Student: The target is a redoxin domain-containing protein from Alphaproteobacteria.

Its sequence is: MKNTPALSELLDECRDSTPEWTPVYDAFVAKLRRGAVAENAPKVGERFLDFAIPDALGRYRSLTELVSDGPIVLSFNRGGWCPFCHGELSAWGERVDALAAAGGRFVTITGEVGGRAERLRDLIGPDASILCDIDHGLALSVGLAFHCDADLQQRYRACGLDLADIYGGPGWILPVPATFVIDREQTVRFAFADPDFRVRAEPDDVIAVVAGLG

The starting nanobody is: EVQLLESGGGEVQPGGSLRLSCAASGFTFSDYIMSWYRQAPGKQREWVSTIALDGLPMYAESVKGRFTISRDNAKNTLYLQMSSLRAEDTAVYYCARRPPFNSGGGSPLKLVWGQGTLVTVKP

Backbone model:
């Protein structure tokens, strides 16, 4: 039996490897909490907002279609450029077969453009369902998106990271990363949306929720 | 092959100064954020200082005001100027190259380490 470490352990290692960023990120997260960012994100028991957005190959996909064959795990992420999202998506890539055995399917959403969304297949696997959130419109509609302040923008640019180029928009908008389980009736059965982007739902806990639906 | 070669360590009296250097090769130095770490005997390796691409320095609280990080991109060299040295600064000092944010499907969290240079501050 293979012993796979918990995602939280890997993300703690990521955080600890960049200690110069901890005070910056802690201050930023505190600002998001004071602003109640993501407090109105979908909750367990609510109907998830209907949508139709393109996948990474340009084909429009609707929520109704996505849940037609069973529950989905719907994952909002910042993109492959983010080390924490990179780790999360890799962890899901190791577990897509277990999720399928539980009756679910993994669907991820990124605002990345320029072929970057399709590259997420390197992390998740060749059959990944990858949706493109144009200008973060869906993330905004479900209460997950926020504008990056000037200090964060400056620090990201100093590291060679230009989110306007990555997302194709001038607004420097990011989503709060989030994980939902949405059943065939479009009801939210699991919800994780913490303004602290360094923490994520454990995929194994999410898969247990999906398994409980069958 | 990526290489980081530290130098400038040695023995020094308390209150003294040393300048550490790290010669880098095998990659485009100016594209990477660079850091210094240290490891005292019997302790975990700890972060000391980081310098961003544009030269913005960051320091651990324990060395702030005493150490100065700098880089010379034309010479592919990272520096650490240490002053007001104390016995607790005794450690092996390591140069580290940080992974870029926009690296592809590899592990973005792996640092590349030098072999280290020993600094001993006499009690």
């Amino acid at each position: 039996m293979k012993n796979t470490p918990a995602l939280s352990e890997l993300l703690d290692e990521c955080r600890d490897s960049t200690p110069e960023w901890t005070p910056v990120y802690d201050a930023f997260v505190a600002k998001l909490r004071r602003g109640a960012v993501a407090e109105n994100a979908p909750k367990v028991g609510e109907r998830f907002l209907d949508f139709a957005i393109p996948d990474a190959l340009g084909r429009y996909r609707s929520l109704t279609e996505l849940v037609s064959d069973g529950p989905i795990v719907l994952s909002f992420n910042r993109g492959g450029w983010c080390p924490f999202c990179h780790g999360e998506l890799s962890a899901w890539g190791e577990r897509v077969d277990a999720l399928a055995a539980a009756g679910g399917r993994f669907v991820t959403i990124t605002g990345e453009v320029g072929g970057r969304a399709e590259r997420l297949r390197d992390l998740i696997g060749p059959d990944a369902s990858i949706l493109c959130d144009i200008d973060h419109g869906l993330a905004l509609s479900v209460g997950l998106a926020f504008h990056c302040d000037a200090d964060l923008q400056q620090r990201y640019r100093a590291c060679g990271l230009d989110l306007a180029d990555i997302y194709g928009g001038p607004g420097w908008i990011l989503p709060v990363p989030a994980t939902f389980v949405i059943d065939r009736e479009q009801t939210v059965r699991f919800a994780f949306a913490d303004p602290d982007f360094r923490v994520r739902a454990e995929p194994d806990d999410v898969i247990a929720v999906v398994a409980g639906l069958g | 092959e990526v290489q980081l070669l530290e130098s400038g360590g040695g023995e020094v009296q308390p209150g003294g100064s040393l300048r550490l250097s790290c010669a880098a090769s095998g990659f485009t130095f100016s594209d990477y954020i660079m850091s210094w770490y240290r490891q005292a005997p019997g302790k975990q390796r700890e972060w000391v200082s980081t310098i961003a691409l544009d030269g913005l320095p960051m320091y651990a609280e324990s060395v702030k005001g005493r150490f100065t990080i700098s880089r010379d991109n034309a010479k592919n060299t990272l520096y650490l100027q240490m002053s007001s040295l104390r016995a607790e600064d005794t450690a092996v000092y390591y140069c580290a190259r940080r992974p870029p944010f926009n690296s592809g499907g590899g592990s973005p969290l792996k640092l590349v380490w030098g072999q280290g240079t020993l600094v001993t501050v006499k009690p």

Tutor: All the structures and binding effects we discuss come from computation, not from measurement.

Student: Numbering sequentially along each chain, what do the binder changes R98T and P108T do?

Tutor: In the binder's CDR3 loop, R98 forms a salt bridge with target E20, hydrogen-bonds to the backbone of target S17 and touches target T18. P108 rests on target P83. Predicted binding is weaker, and the variant has no reliable placement. Losing the charge pair is a plausible cause, though the two changes cannot be separated.

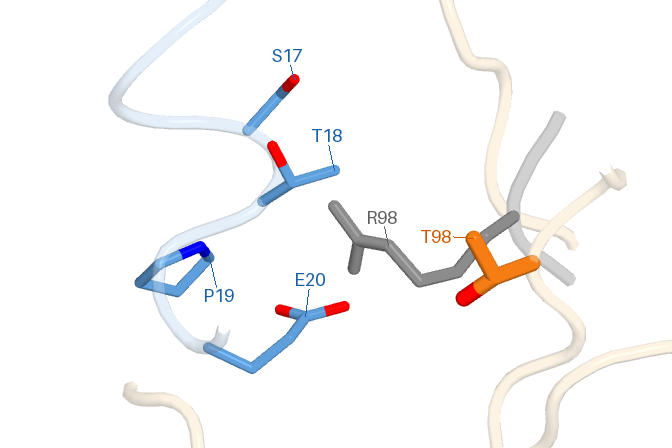
R98T is shown with the old side chain gray, the new one orange, and target S17, T18, P19 and E20 blue. Throughout, dashed lines are the polar contacts of just the one model drawn; the text counts only contacts that most of the models share.

Student: What about T50N with L53T?

Tutor: Both lie in CDR2, where T50 hydrogen-bonds to target E20 and L53 lies against target A158 and C159. The pair is predicted to be deleterious. No clear binding arrangement emerges, so a disturbed hydrogen bond or lost nonpolar contact is only a guess.

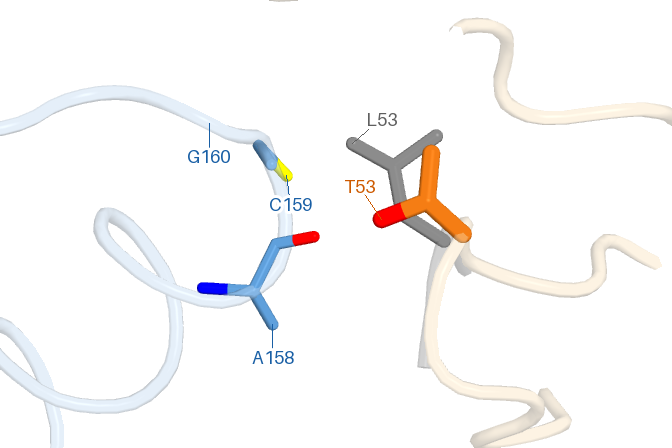
L53T is overlaid on the earlier pose, beside target A158, C159 and G160.

Student: And L56S with M58Y, also in CDR2?

Tutor: L56 grazes target R155, while M58 sits against target E20. This variant is inferior by the score. Its position on the target is uncertain, leaving no contacts to explain why.

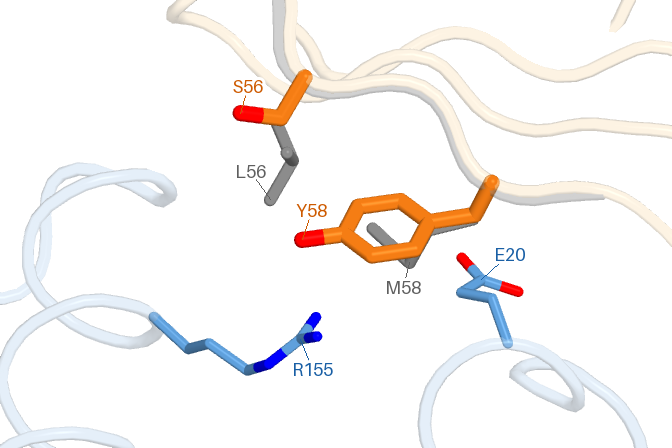
M58Y and L56S are overlaid on the earlier pose, near target E20 and R155.

Student: How do T50H and G105H fare?

Tutor: T50 has its hydrogen bond to target E20, and G105 in CDR3 just reaches target H86. Binding is predicted to be weaker, with no dependable pose. A histidine ring may be too bulky for either site.

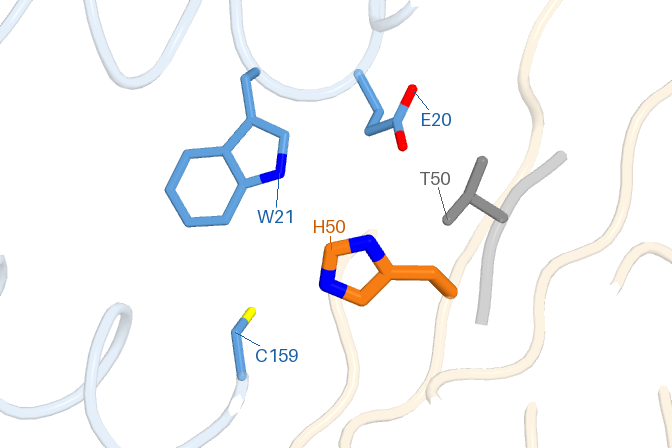
T50H appears with target E20, W21 and C159.

Student: What happens with the charges introduced by L53D and S107K?

Tutor: L53 covers target A158 and C159, whereas S107 in CDR3 has no lasting partner. These changes are predicted to be deleterious, so the starting design stays. The complex cannot be modelled with confidence, but aspartate would plausibly suit that nonpolar patch poorly.

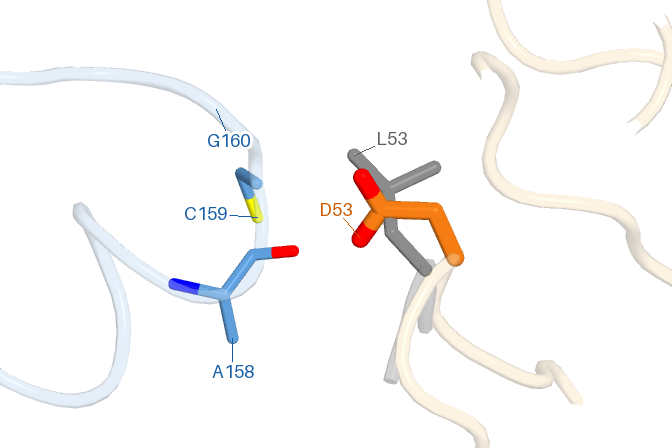
L53D is laid onto the earlier pose, next to target A158, C159 and G160.

Student: What about F101V and L109T in CDR3?

Tutor: F101 nestles among target W21, P83, C159 and L161, and L109 touches target C14. The pair is predicted to be about neutral and is not kept. V101 retains only target C159, and T109 meets target S17. Binder L56 gains target A158, while framework Y37 loses its hydrogen bond to the target S17 backbone. The contacts do not explain why losing the ring costs so little.

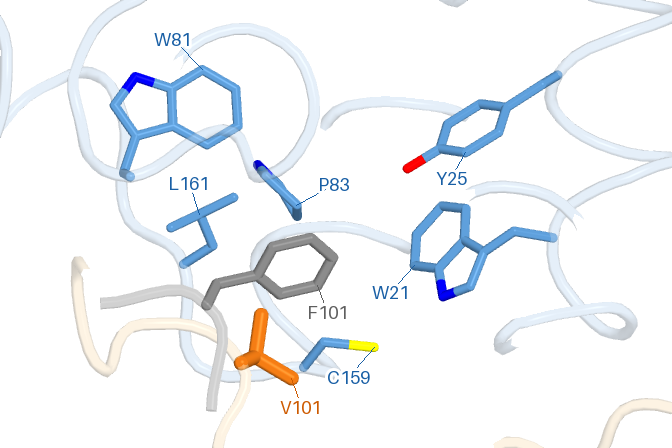
F101V is shown among target W21, P83, C159 and L161.

Student: And F101Y with G104A?

Tutor: F101 occupies that hydrophobic cluster, and G104, in the same loop, brushes target H86. Predicted binding is weaker, and no trustworthy pose results. Burying a hydroxyl or restricting a flexible glycine could each be responsible.

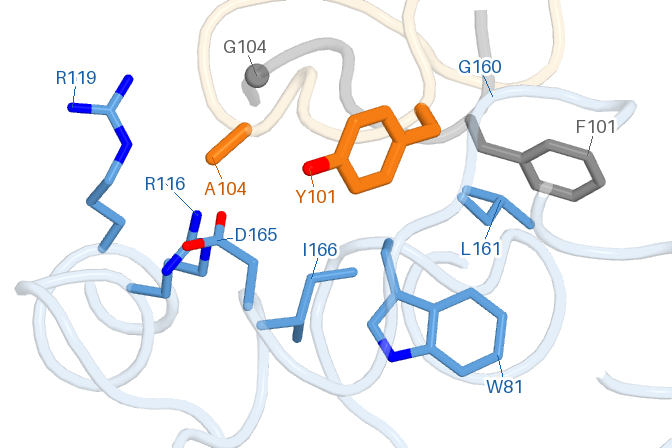
F101Y and G104A appear with target residues including W81, R116, R119 and L161.

Student: What do M58F and G104F do?

Tutor: M58 leans on target E20, and G104 has only that faint contact with target H86. Predicted binding is much stronger, making this the best design so far. F58 contacts target E20, V24 and R155, and F104 reaches target G80 and R119. Binder L56 settles against target R155 and A158, and binder F101 adds target Y156, although the Y37 hydrogen bond and the contact of L109 with target C14 are lost. The rings probably cover more surface, including the nonpolar stretches of the arginines, but neither can be credited alone.

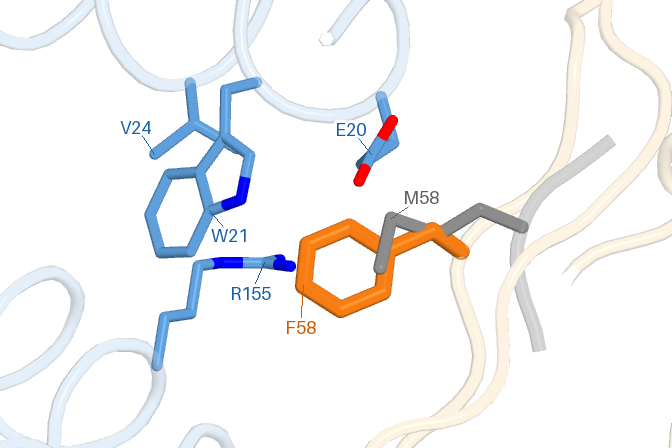
M58F is shown with target E20, W21, V24 and R155.

Student: Building on that, what about G106Q and L111K?

Tutor: Both are in CDR3. The G106 backbone hydrogen-bonds to target H86, and L111 makes no consistent contact. The variant is superior by the score, and both changes carry forward. Q106 only skims target H86, but K111 hydrogen-bonds to the target S17 backbone. Binder F58 loses target R155, and binder R98 fits less closely against target E20. Lysine's long reach to a backbone carbonyl may outweigh those losses.

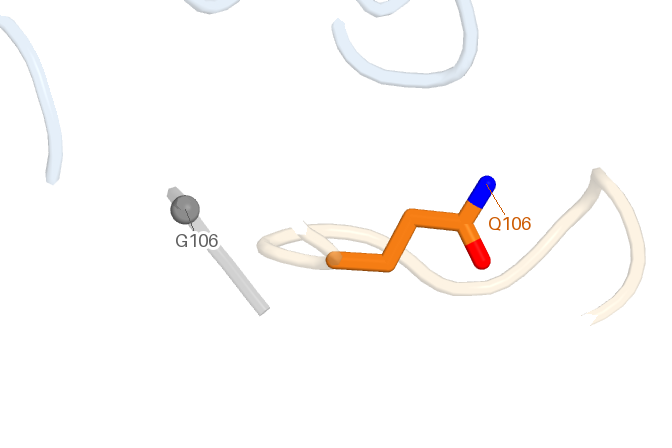
G106Q is shown with the old binder laid onto the new pose and no target residue near enough to draw.

Student: How about L56Y with N102E?

Tutor: L56 lies against target R155 and A158, and N102 in CDR3 hydrogen-bonds to the backbone of target G160. Together they are predicted to be deleterious changes. Y56 keeps both partners and adds target Q154, while E102 trades the hydrogen bond for a salt bridge with target R116 and contact with target I166. These gains do not explain the result, though stripping water from glutamate may cost more than the bridge repays.

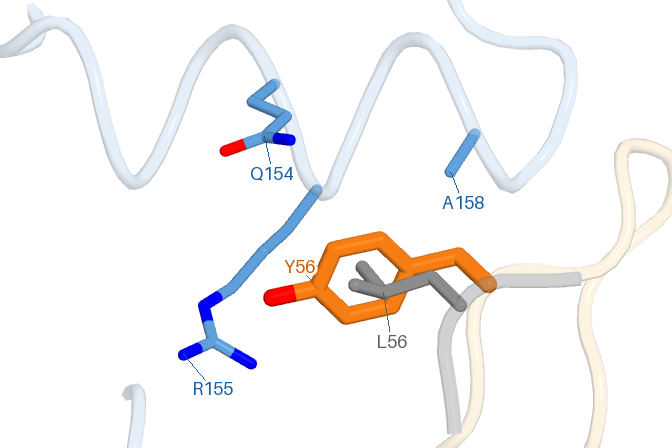
L56Y appears beside target Q154, R155 and A158.

Student: And L56V with L109G?

Tutor: L56 again starts on target R155 and A158, while L109 lightly touches target E13 and S17. Predicted binding is much weaker. V56 meets target Q154 and A158, and G109 has no stable contact. Binder F58 gains target V24 and R155, but binder L53 and P108 lose target C159 and P83, respectively. The smaller residues may leave both loops less well supported.

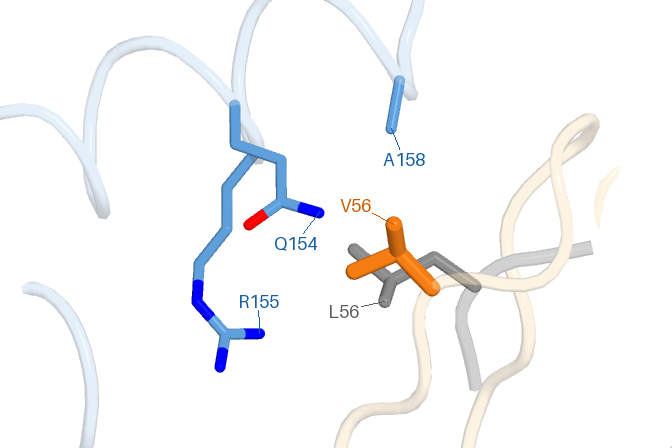
L56V is shown with target Q154, R155 and A158.

Student: What if L53D is paired with L109E?

Tutor: L53 shares a backbone hydrogen bond with target A158 and touches target C159. L109 sits at the fringe of target E13 and S17. By the score, this variant is far inferior. D53 hardly reaches target A158, and E109 has no regular partner. Binder P108 loses target P83 and binder K111 loses its hydrogen bond, although F58 again gains target V24 and R155. Both variants containing L53D fare worse, which suggests that charge is unwelcome there, but E109 may also be repelled by target E13.

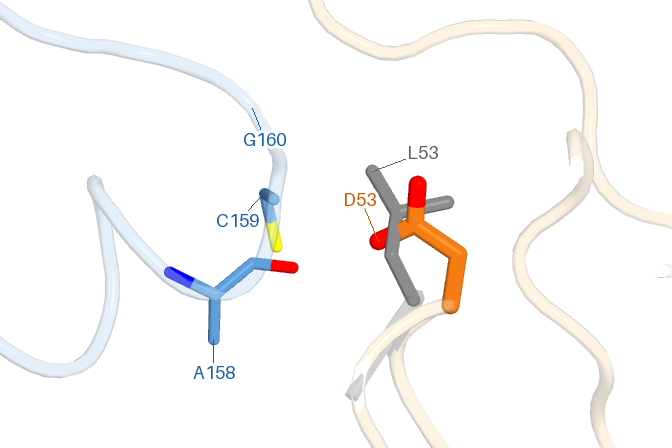
L53D appears with target A158, C159 and G160.

Student: What comes of replacing two CDR3 prolines, with P100I and P108V?

Tutor: P100 grazes target C159, and P108 rests on target P83. The pair is predicted to be beneficial and gives the best design so far. I100 fits against target C159 and G160, and V108 keeps target P83. Binder F58 gains target R155 and C159, and binder F104 gains target H86, while binder L53 loses target C159. Branched nonpolar side chains may fill the space better, and removing prolines may let the loop adjust.

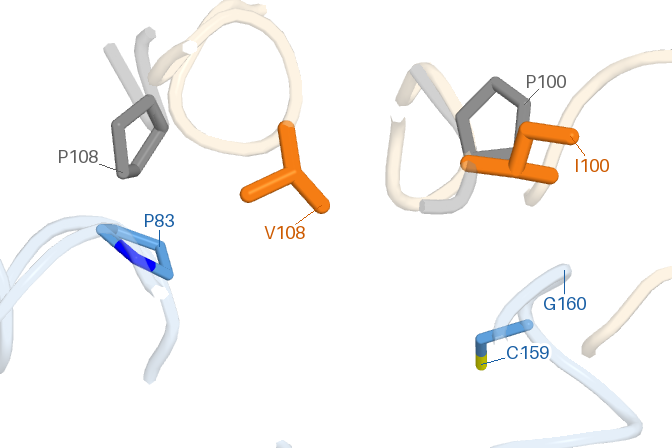
P108V and P100I are shown near target P83, C159 and G160, with the old binder laid onto the new pose.

Student: What about T50R and R98K?

Tutor: T50 touches target E20, while R98 bridges to that glutamate and hydrogen-bonds to the target S17 backbone. Predicted binding is far weaker, with no reliable placement. Lysine keeps the charge but may not reproduce arginine's bonding geometry, and R50 may crowd the site.

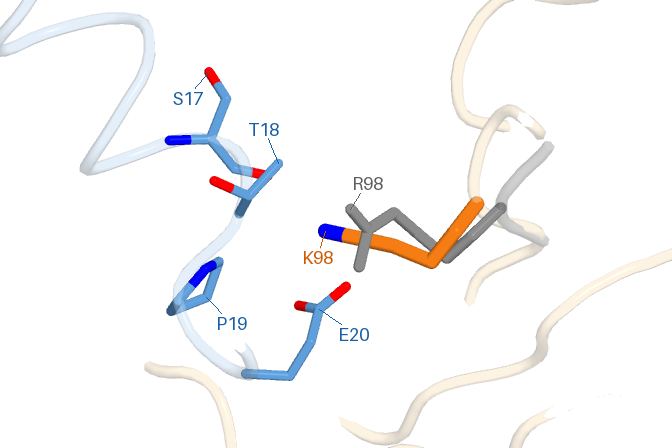
R98K is overlaid on the earlier pose, with target S17, T18, P19 and E20.

Student: And D54Y with P57Y in CDR2?

Tutor: D54 sits against target A158, and P57 makes slight contact with target R155. These changes are predicted to be strongly deleterious. The pose is uncertain, so I can only suggest that two large rings crowd or reshape the loop.

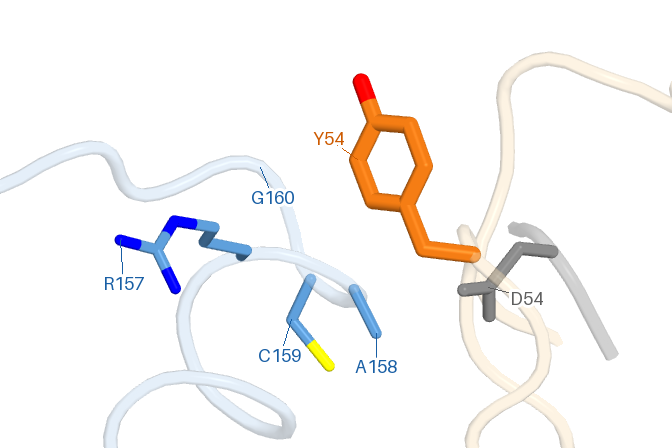
D54Y is laid onto the earlier pose, beside target R157, A158, C159 and G160.

Student: How do D54S and R98D fare?

Tutor: D54 contacts target A158, and R98 holds target S17 and E20. The variant is greatly inferior by the score and has no convincing pose. A likely reason is that D98 puts a negative charge near target E20, turning attraction into repulsion.

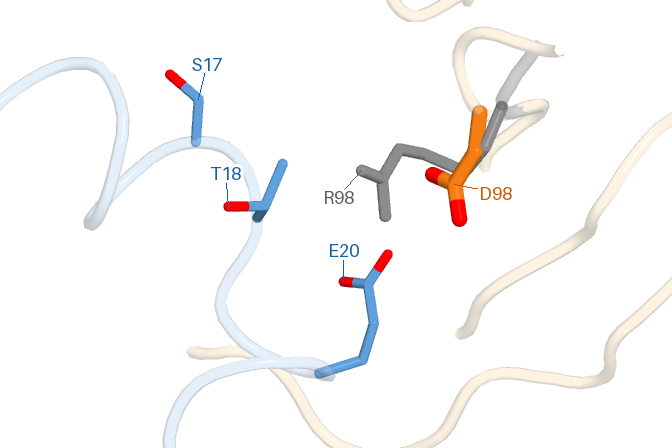
R98D is overlaid on the earlier pose, near target S17, T18 and E20.

Student: What do A52G and L56F do?

Tutor: In CDR2, A52 touches target A158, and L56 spans target Q154, R155 and A158. Predicted binding is much weaker. F56 keeps the same partners, but G52 scarcely reaches target A158, and binder F104 loses target H86 and L123. Glycine may loosen the loop as it removes a useful methyl group, or the larger ring may shift the binder.

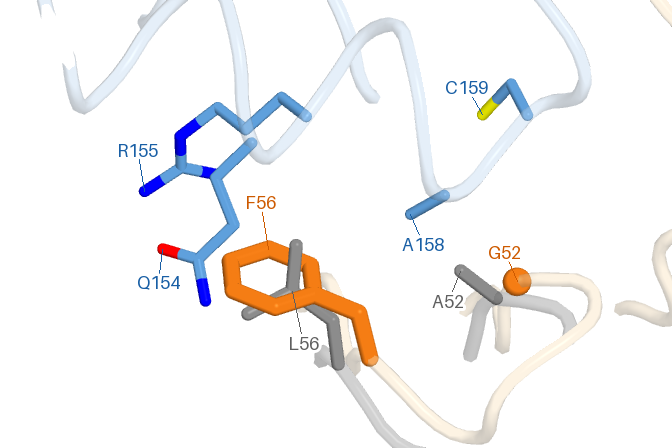
L56F and A52G appear with target Q154, R155, A158 and C159.

Student: Which design is best overall?

Tutor: It is the one carrying M58F, P100I, G104F, G106Q, P108V and L111K. Its predicted binding is much stronger than the starting design's, and its interface is modelled with confidence.

Its sequence is: EVQLLESGGGEVQPGGSLRLSCAASGFTFSDYIMSWYRQAPGKQREWVSTIALDGLPFYAESVKGRFTISRDNAKNTLYLQMSSLRAEDTAVYYCARRPIFNSFGQSVLKKVWGQGTLVTVKP

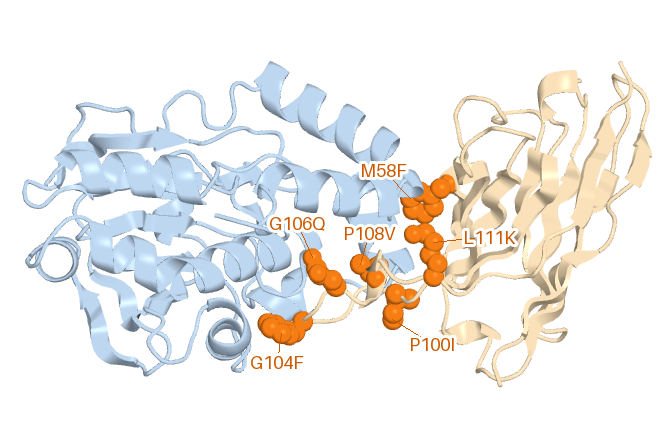
The whole complex shows the target in pale blue and the binder in pale orange, with side chains that differ from the start as orange spheres.

Student: So what does this target want from a binder?

Tutor: The predictions favor a polar anchor alongside broad nonpolar contact, although paired changes leave each residue's share uncertain. For the anchor, binder R98 pairs with target E20 and joins binder K111 in bonding to the target S17 backbone. The binder's small T50 and framework W47 also lie against that glutamate.

Aromatic rings supply much of the rest. Binder F58 covers target E20, V24, R155 and C159, and binder F104 covers target G80, H86, R119, L120 and L123. Binder F101 sits among target W21, W81, Y156 and L161, though valine is tolerated there in one pairing. Aliphatic side chains suit binder positions 52, 53, 56 and 100, along target Q154 to G160, and positions 108 and 109, by target P83. Binder Q106 hydrogen-bonds to that proline's backbone, and the CDR3 backbone bonds to target G80, W81 and C159.

The predictions disfavor variants that replace binder R98, enlarge T50, make L53 polar or charged, or alter D54 or L56. Extra bulk or an added salt bridge is not enough in itself, as the variants with new rings at binder positions 54, 56 and 57 are all predicted to bind more weakly.